The starting design was a 68-residue minibinder modelled against the acyl-CoA thioesterase FadM from Alphaproteobacteria. It laid its first strand alongside a strand of the target and rested its helix on the neighbouring surface. All structures and binding changes described here were computed, not measured.

Target sequence: MNVPETEFKPRFAFERRIFFGDCDQLGIAFTGRITNFALEAIETFWDDLLSGRGWLFLLTERNTAMPFVSMDLQFHAPVKAGANLACEVYVVHVGESSVGLKVVGRQHDLICFECETKSVFRDASTFGKVKIESSIRQILLAEVGSENQTVS

Starting design: DDLEIEPRDGDGALSVRLRALDPFTYRVRFRYRNEESVSEASGNFREAIDEAFSRGERILRAFARARR

Here is the predicted structure of the unmutated complex.
Amino acid sequence: MNVPETEFKPRFAFERRIFFGDCDQLGIAFTGRITNFALEAIETFWDDLLSGRGWLFLLTERNTAMPFVSMDLQFHAPVKAGANLACEVYVVHVGESSVGLKVVGRQHDLICFECETKSVFRDASTFGKVKIESSIRQILLAEVGSENQTVS
Amino acid sequence: DDLEIEPRDGDGALSVRLRALDPFTYRVRFRYRNEESVSEASGNFREAIDEAFSRGERILRAFARARR
């Protein structure tokens, strides 16, 4: 069975209202808040993927943490009050112990930011690297539009 | 000797990269147009982000208010 290799498929869309409290007096979101928007989208993605339990379930029920080992954040345009921010989350890499997620944040037609992260699964007590549990790995792999997107 | 970094229109996405060197040490790189700042922040991931943005806030704010 062939998977279409040229299609880019968002795995999850997260919508967040932008409040004045997120913004300076000109209605432009503080840049530190933009990092929070990306992290909220990633957490919500994990909640959705793991049937509403998210990474907290992994920590408490599997003694597994998935700390970030990298984050690349690109700012293209300001995020403004008065419109919702749509964050699309993509699975861009699934390794033996690592997951790459990309968040694209949009208002209307405009890409405001892109955030690519990598996380590594680790035993919460020893911090040794652990393999992604097979059932979780299968779900992630099913969500990757992967073989033709990761070029470099 | 009084050089002011001027925000400009262009390809000029501001980028911020964090890389964990260990669980409590992060290398942080800001790049805005042709300007780059590299530093190390101690603490967990959240603390490293907060420290990084505090250091670069003037540049990040100029970008966010892009007036040209």

Along the paired strands, binder Leu14, Val16, Leu18 and Ala20 made backbone hydrogen bonds with target Phe75, Leu73, Met71 and Val69, respectively, and binder Arg19 formed a salt bridge with target Asp72. From the binder's helix, Phe45, Ile49, Phe53, Leu60 and Phe63 covered a patch that included target Phe68, Met71, Thr35, Thr31 and Phe75, while binder Arg46 hydrogen-bonded to target Asn36. Each step changed the best design so far, called the baseline, and was compared with it.

The first step changed binder Ser15 to Thr, Leu18 to Val and Tyr32 to Val, a set predicted to be tolerated, with no clear change in binding. Val18 kept the backbone bond to target Met71 and added packing against it, while position 15 remained marginal and position 32 stayed off the interface. The binder also shifted, and its Phe63 lost contact with target His76. The starting design remained the baseline.

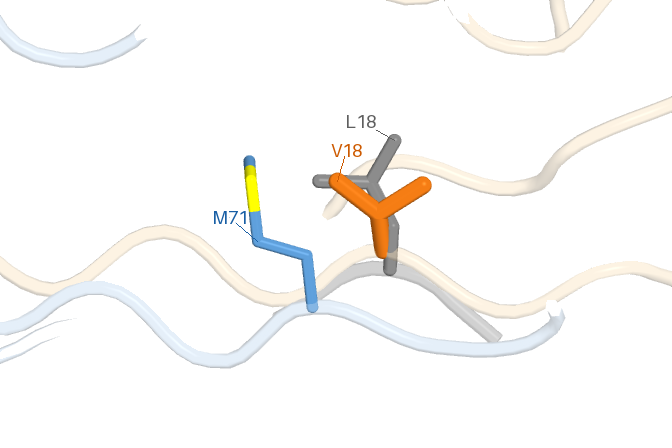
Binder Leu18 to Val beside target Met71, with the old side chain in gray, the new one in orange and the target in blue. Here and below, any dashes link polar atoms that lie close in one sampled model; some don't hold up in repeat predictions, and the text doesn't count them.

Ile49 to Ser was predicted to be damaging and was set aside. The isoleucine had rested against target Thr35 and Met71, whereas the variant could not be placed reliably on the target. A small, polar serine probably left this largely nonpolar spot unfilled.

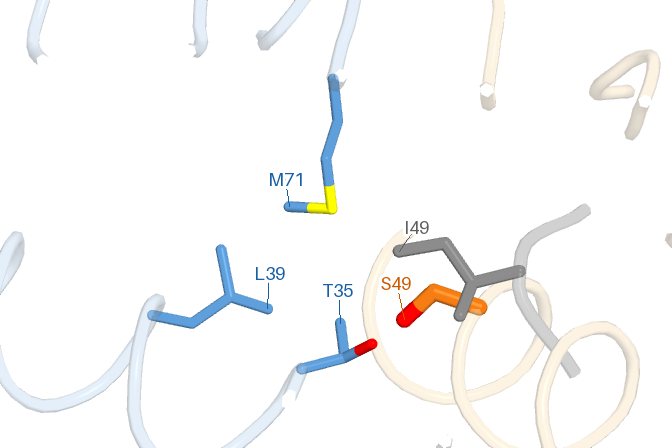
Binder Ile49 to Ser, with target Thr35, Leu39 and Met71.

The next step combined Ala20 to Tyr, Arg46 to Ser and Leu60 to His, and the prediction was that together they were damaging. The original residues had met target Val69, Asn36 and Thr31, respectively, and no dependable arrangement emerged for their replacements. Crowding at the strand, a lost hydrogen bond or added polarity on the helix could each have contributed. None was kept.

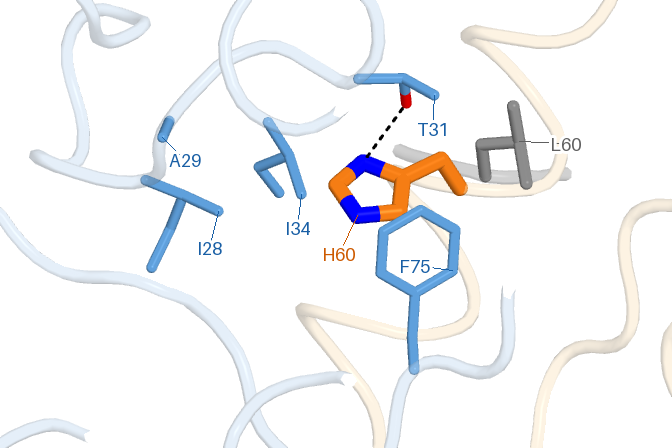
Binder Leu60 to His, with target Ile28, Ala29, Thr31, Ile34 and Phe75.

Changing Leu18 to Asn, Arg19 to Asn and Phe45 to Arg was predicted to be damaging, and left the binder's position uncertain. Asparagine could not reproduce Arg19's salt bridge with target Asp72, and it generally suits a strand less well than leucine. Arginine put a charge where Phe45 had lain against target Phe68 and Met71. These possible causes could not be separated, and the baseline stood.

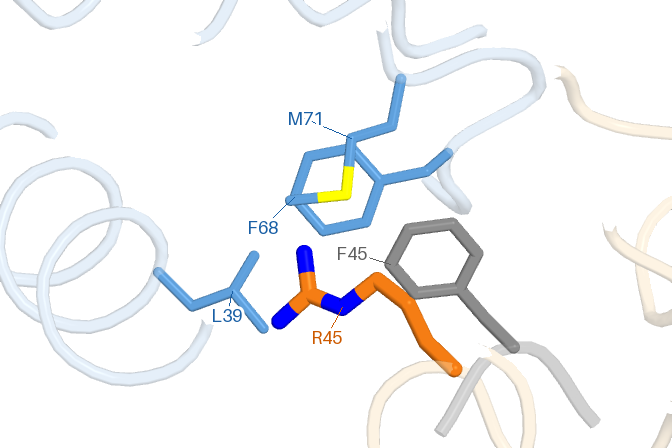
Binder Phe45 to Arg, laid onto the earlier design's pose, with target Leu39, Phe68 and Met71.

In a binder loop, Ala13 to Gly was predicted to be tolerated, with little effect either way. Alanine had only brushed target Gln74, Phe75 and His76, and glycine still grazed Phe75, so the methyl group seemed to matter little. Binder Phe63 lost its contact with target His76. The substitution was not carried forward.

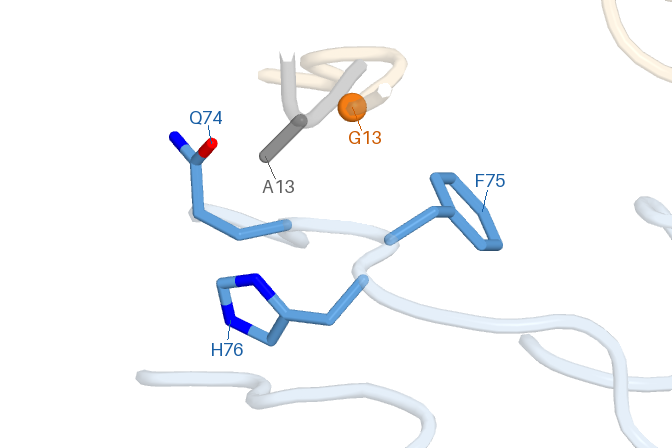
Binder Ala13 to Gly, near target Gln74, Phe75 and His76.

Ser15 to Pro came out as tolerated in the prediction, leaving the baseline in place. Serine had lightly touched target Leu73 and Gln74. Proline settled against target Phe75, while binder Leu14 lost its backbone bond and packing there and met target Gln74 instead. New contacts may have offset the loss: binder Phe24 reached target Phe127, and binder Tyr26 hydrogen-bonded to the backbone of target Phe68.

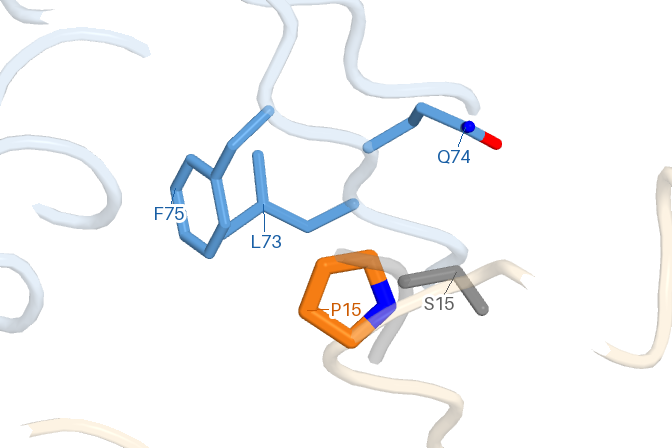
Binder Ser15 to Pro, with target Leu73, Gln74 and Phe75.

Made alone, Leu18 to Val was predicted to be advantageous, and it entered the baseline. Valine preserved the backbone bond with target Met71 and added packing against that residue. Its branch close to the backbone also favors a strand conformation, which may have helped. The same substitution had brought no net gain in the first step, suggesting that one or both of its companions had cancelled the benefit.

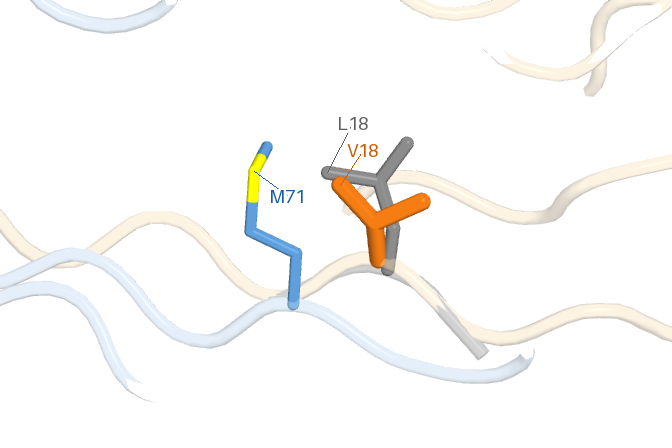
Binder Leu18 to Val, with target Met71.

On the binder's helix, Ser54 to Arg was predicted to be advantageous and was carried forward. Neither residue made a lasting contact with the target. Elsewhere, binder Phe24 gained packing against target Phe127, and binder Phe53 lost it against target Thr35. The effect may have been indirect, as the contacts offered no clear explanation.

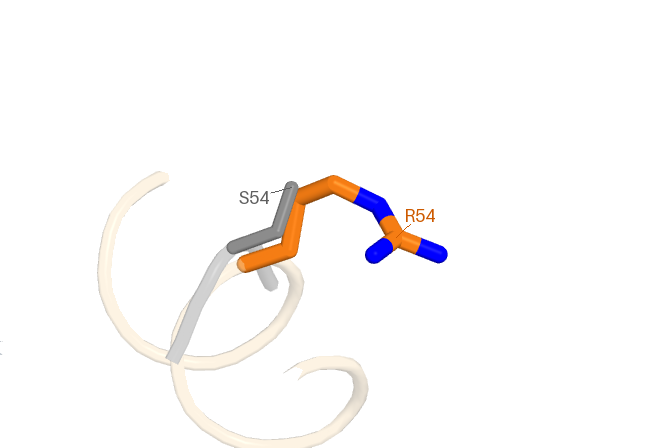
Binder Ser54 to Arg, with no target residue close enough to be drawn.

Asp2 to Glu, Ile49 to Leu and Glu51 to Ser were jointly predicted to be tolerated, without a gain, and were not adopted. Positions 2 and 51 did not engage the target. In this baseline Ile49 touched target Thr35, while leucine reached both Thr35 and Met71. Set beside the earlier serine, this suggested that position 49 needed hydrophobic bulk but allowed some freedom of shape.

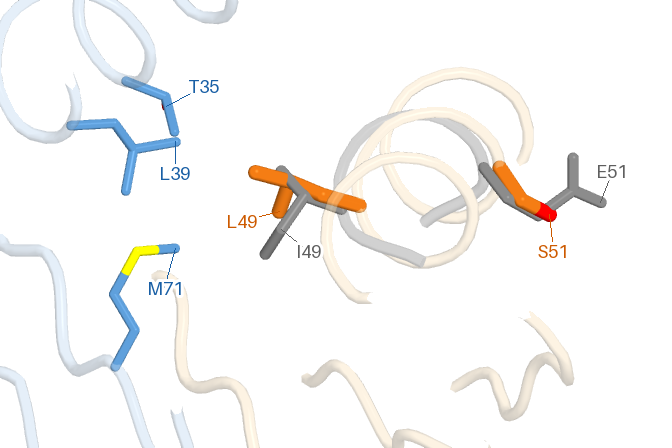
Binder Ile49 to Leu and Glu51 to Ser, with target Thr35, Leu39 and Met71.

Near the end of the helix, Arg67 to Ser was tolerated, with predicted binding essentially unchanged. Arginine had no regular partner on the target, whereas serine sat against target Pro78. This small added contact was apparently not enough to matter, and the baseline kept its arginine.

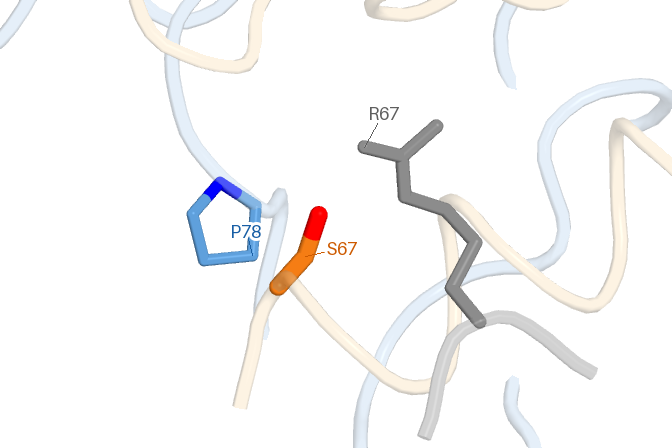
Binder Arg67 to Ser beside target Pro78, with the old binder laid onto the new pose.

Phe24 to Gly was predicted to be severely damaging and was dropped. The ring had extended from a binder loop to target Phe127, and without it no convincing complex was found. Glycine removed the aromatic contact and probably loosened the loop, so the cost may have involved the binder's own shape as well.

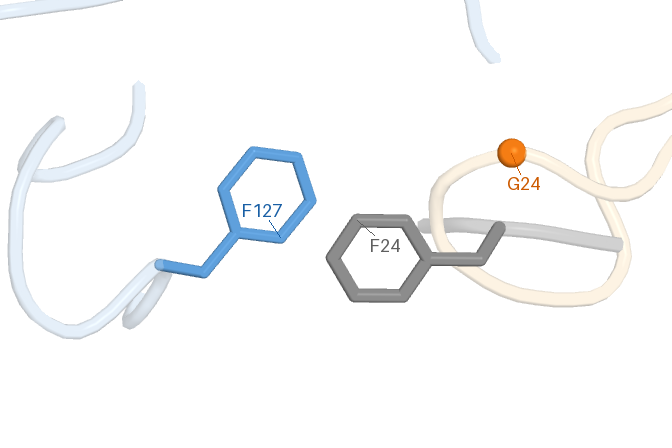
Binder Phe24 to Gly, with target Phe127.

For Ala20 to Ile, the predicted effect was strongly damaging, and alanine stayed. It had both hydrogen-bonded to the backbone of target Val69 and packed against that residue, while the variant had no well-defined placement. Isoleucine normally suits strands, so lack of room was the likelier problem. That reading also fitted the earlier combination containing Tyr20.

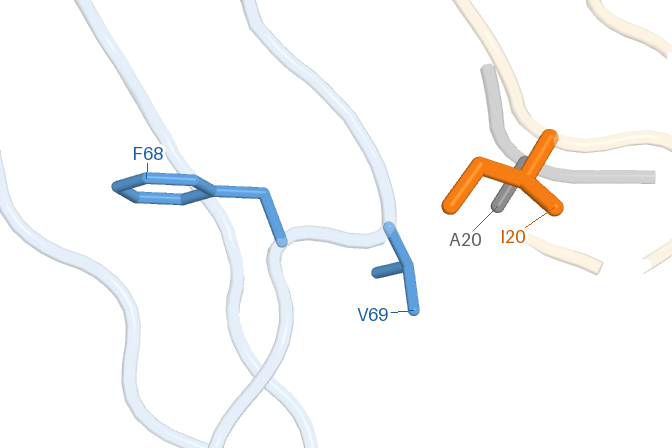
Binder Ala20 to Ile, with target Phe68 and Val69.

Val16 to Tyr was predicted to be highly damaging and was not kept. Locally little seemed amiss, since tyrosine retained the backbone bond to target Leu73 and the contact with target Phe75, and added packing against Leu73. However, the binder moved, and its Val18, Phe24 and Phe45 lost their packing with target Met71, Phe127 and Leu39, respectively. The larger ring appeared to fit only at the expense of the wider interface.

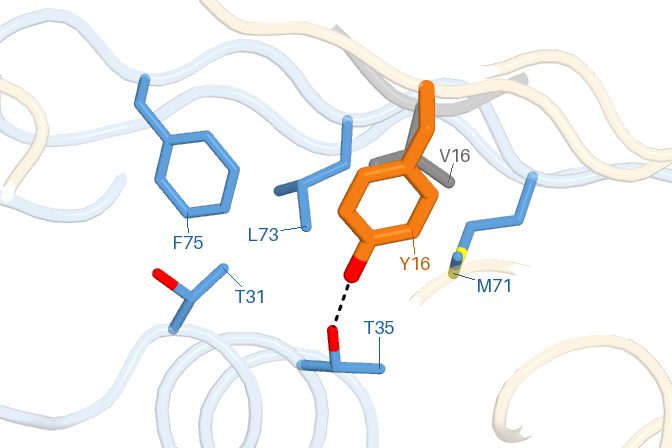
Binder Val16 to Tyr, with target Thr31, Thr35, Met71, Leu73 and Phe75.

On the binder's second strand, Tyr26 to Val was predicted to be damaging, so the baseline held. Tyrosine had only skimmed target Pro67 and Phe68, and valine fell short of both. Binder Phe24 and Phe45 lost contact with target Phe127 and Leu39, although binder Val16 and Ile49 gained it with target Leu73 and Met71. The tyrosine may have helped position the two phenylalanines.

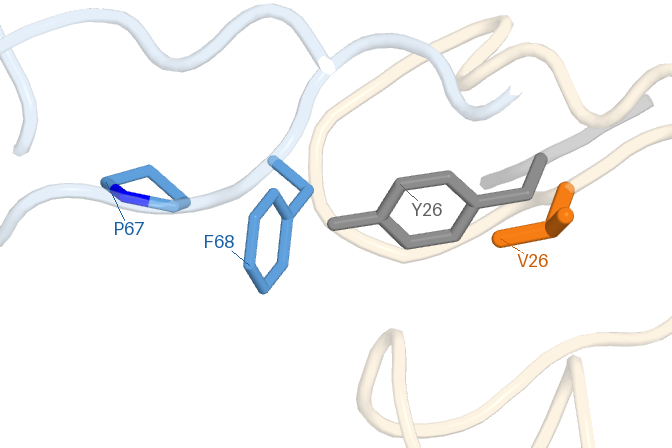
Binder Tyr26 to Val, with target Pro67 and Phe68.

The next step combined Asn44 to Pro, Phe63 to Trp and Arg67 to Ser. It was predicted to be strongly advantageous, and all three joined the baseline. Phe63 had by then no persistent target contact, whereas the broader tryptophan ring spanned target Thr31, Phe75, Ala77 and Pro78. Ser67 met target Pro78, and binder Ser15 gained a hydrogen bond to target Gln74, though binder Phe24 parted from target Phe127. Position 44 stayed off the target, but proline may have stiffened the loop leading into the helix. Tryptophan was a plausible source of the gain, since Arg67 to Ser alone had been neutral, but no variant isolated it.

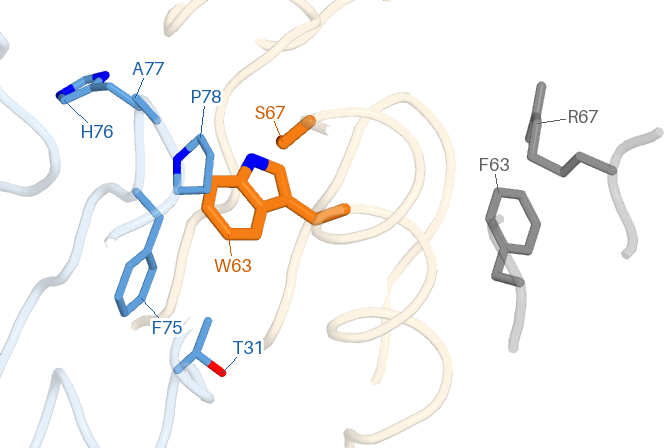
Binder Phe63 to Trp and Arg67 to Ser, with target Thr31, Phe75, His76, Ala77 and Pro78 and the old binder laid onto the new pose.

Phe53 to Ser was predicted to be severely damaging and was discarded. The ring had covered Thr31, Gly32 and Thr35 on the target's helix, while serine only grazed Gly32, and binder Trp63 also lost contact with target Thr31. Glycine leaves a hollow on a helix surface, which a flat aromatic ring probably filled far better than serine could.

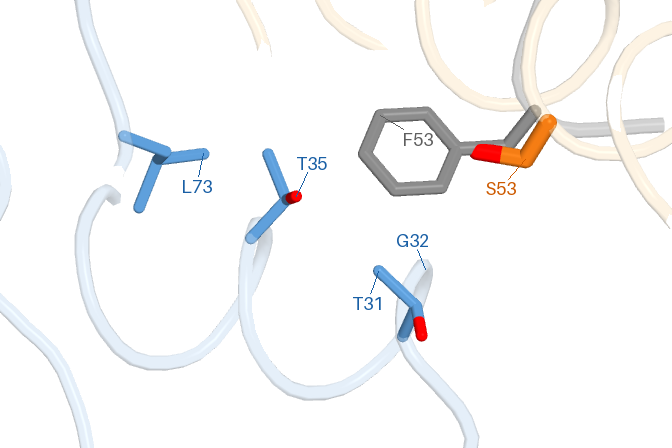
Binder Phe53 to Ser, with target Thr31, Gly32, Thr35 and Leu73.

The best design overall carried Leu18 to Val, Asn44 to Pro, Ser54 to Arg, Phe63 to Trp and Arg67 to Ser. Its interface was modelled with confidence, and it was predicted to bind far better than the start.

Final design: DDLEIEPRDGDGALSVRVRALDPFTYRVRFRYRNEESVSEASGPFREAIDEAFRRGERILRAWARASR

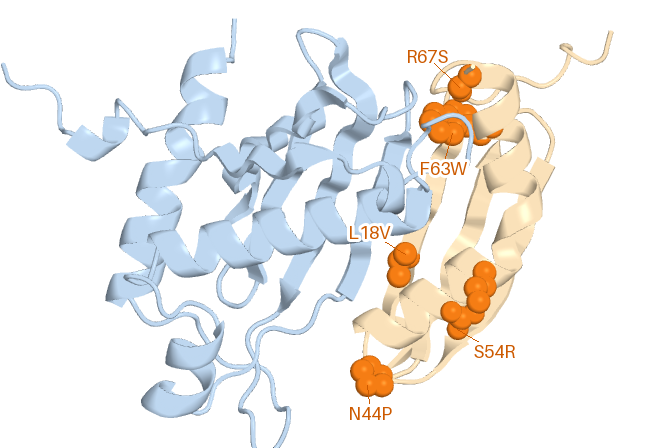
The whole final complex, with the target in pale blue, the binder in pale orange and the side chains that differ from the start as orange spheres.

Taken together, the predictions favored a binder strand paired with the target from Val69 to Phe75, with compact side chains at the key binder positions: valine at 16 and 18, and alanine at 20. Bulkier residues at 16 or 20 were best avoided. The best design also held polar links from binder Ser15, Arg19 and Arg46 to target Gln74, Asp72 and Asn36, though their separate worth was not established.

On the binder's helix, the predictions favored a hydrophobic face: isoleucine or leucine at 49, an aromatic ring at 53 over target Gly32 and, on the evidence of combined substitutions, Phe45, Leu60 and a tryptophan at 63 reaching target Phe75 to Pro78. Serine at 49 or 53 was disfavored, as was stripping the rings from binder Phe24 or Tyr26. Binder Arg54 was preferred to serine without any direct contact, so residues off the interface also counted toward predicted binding.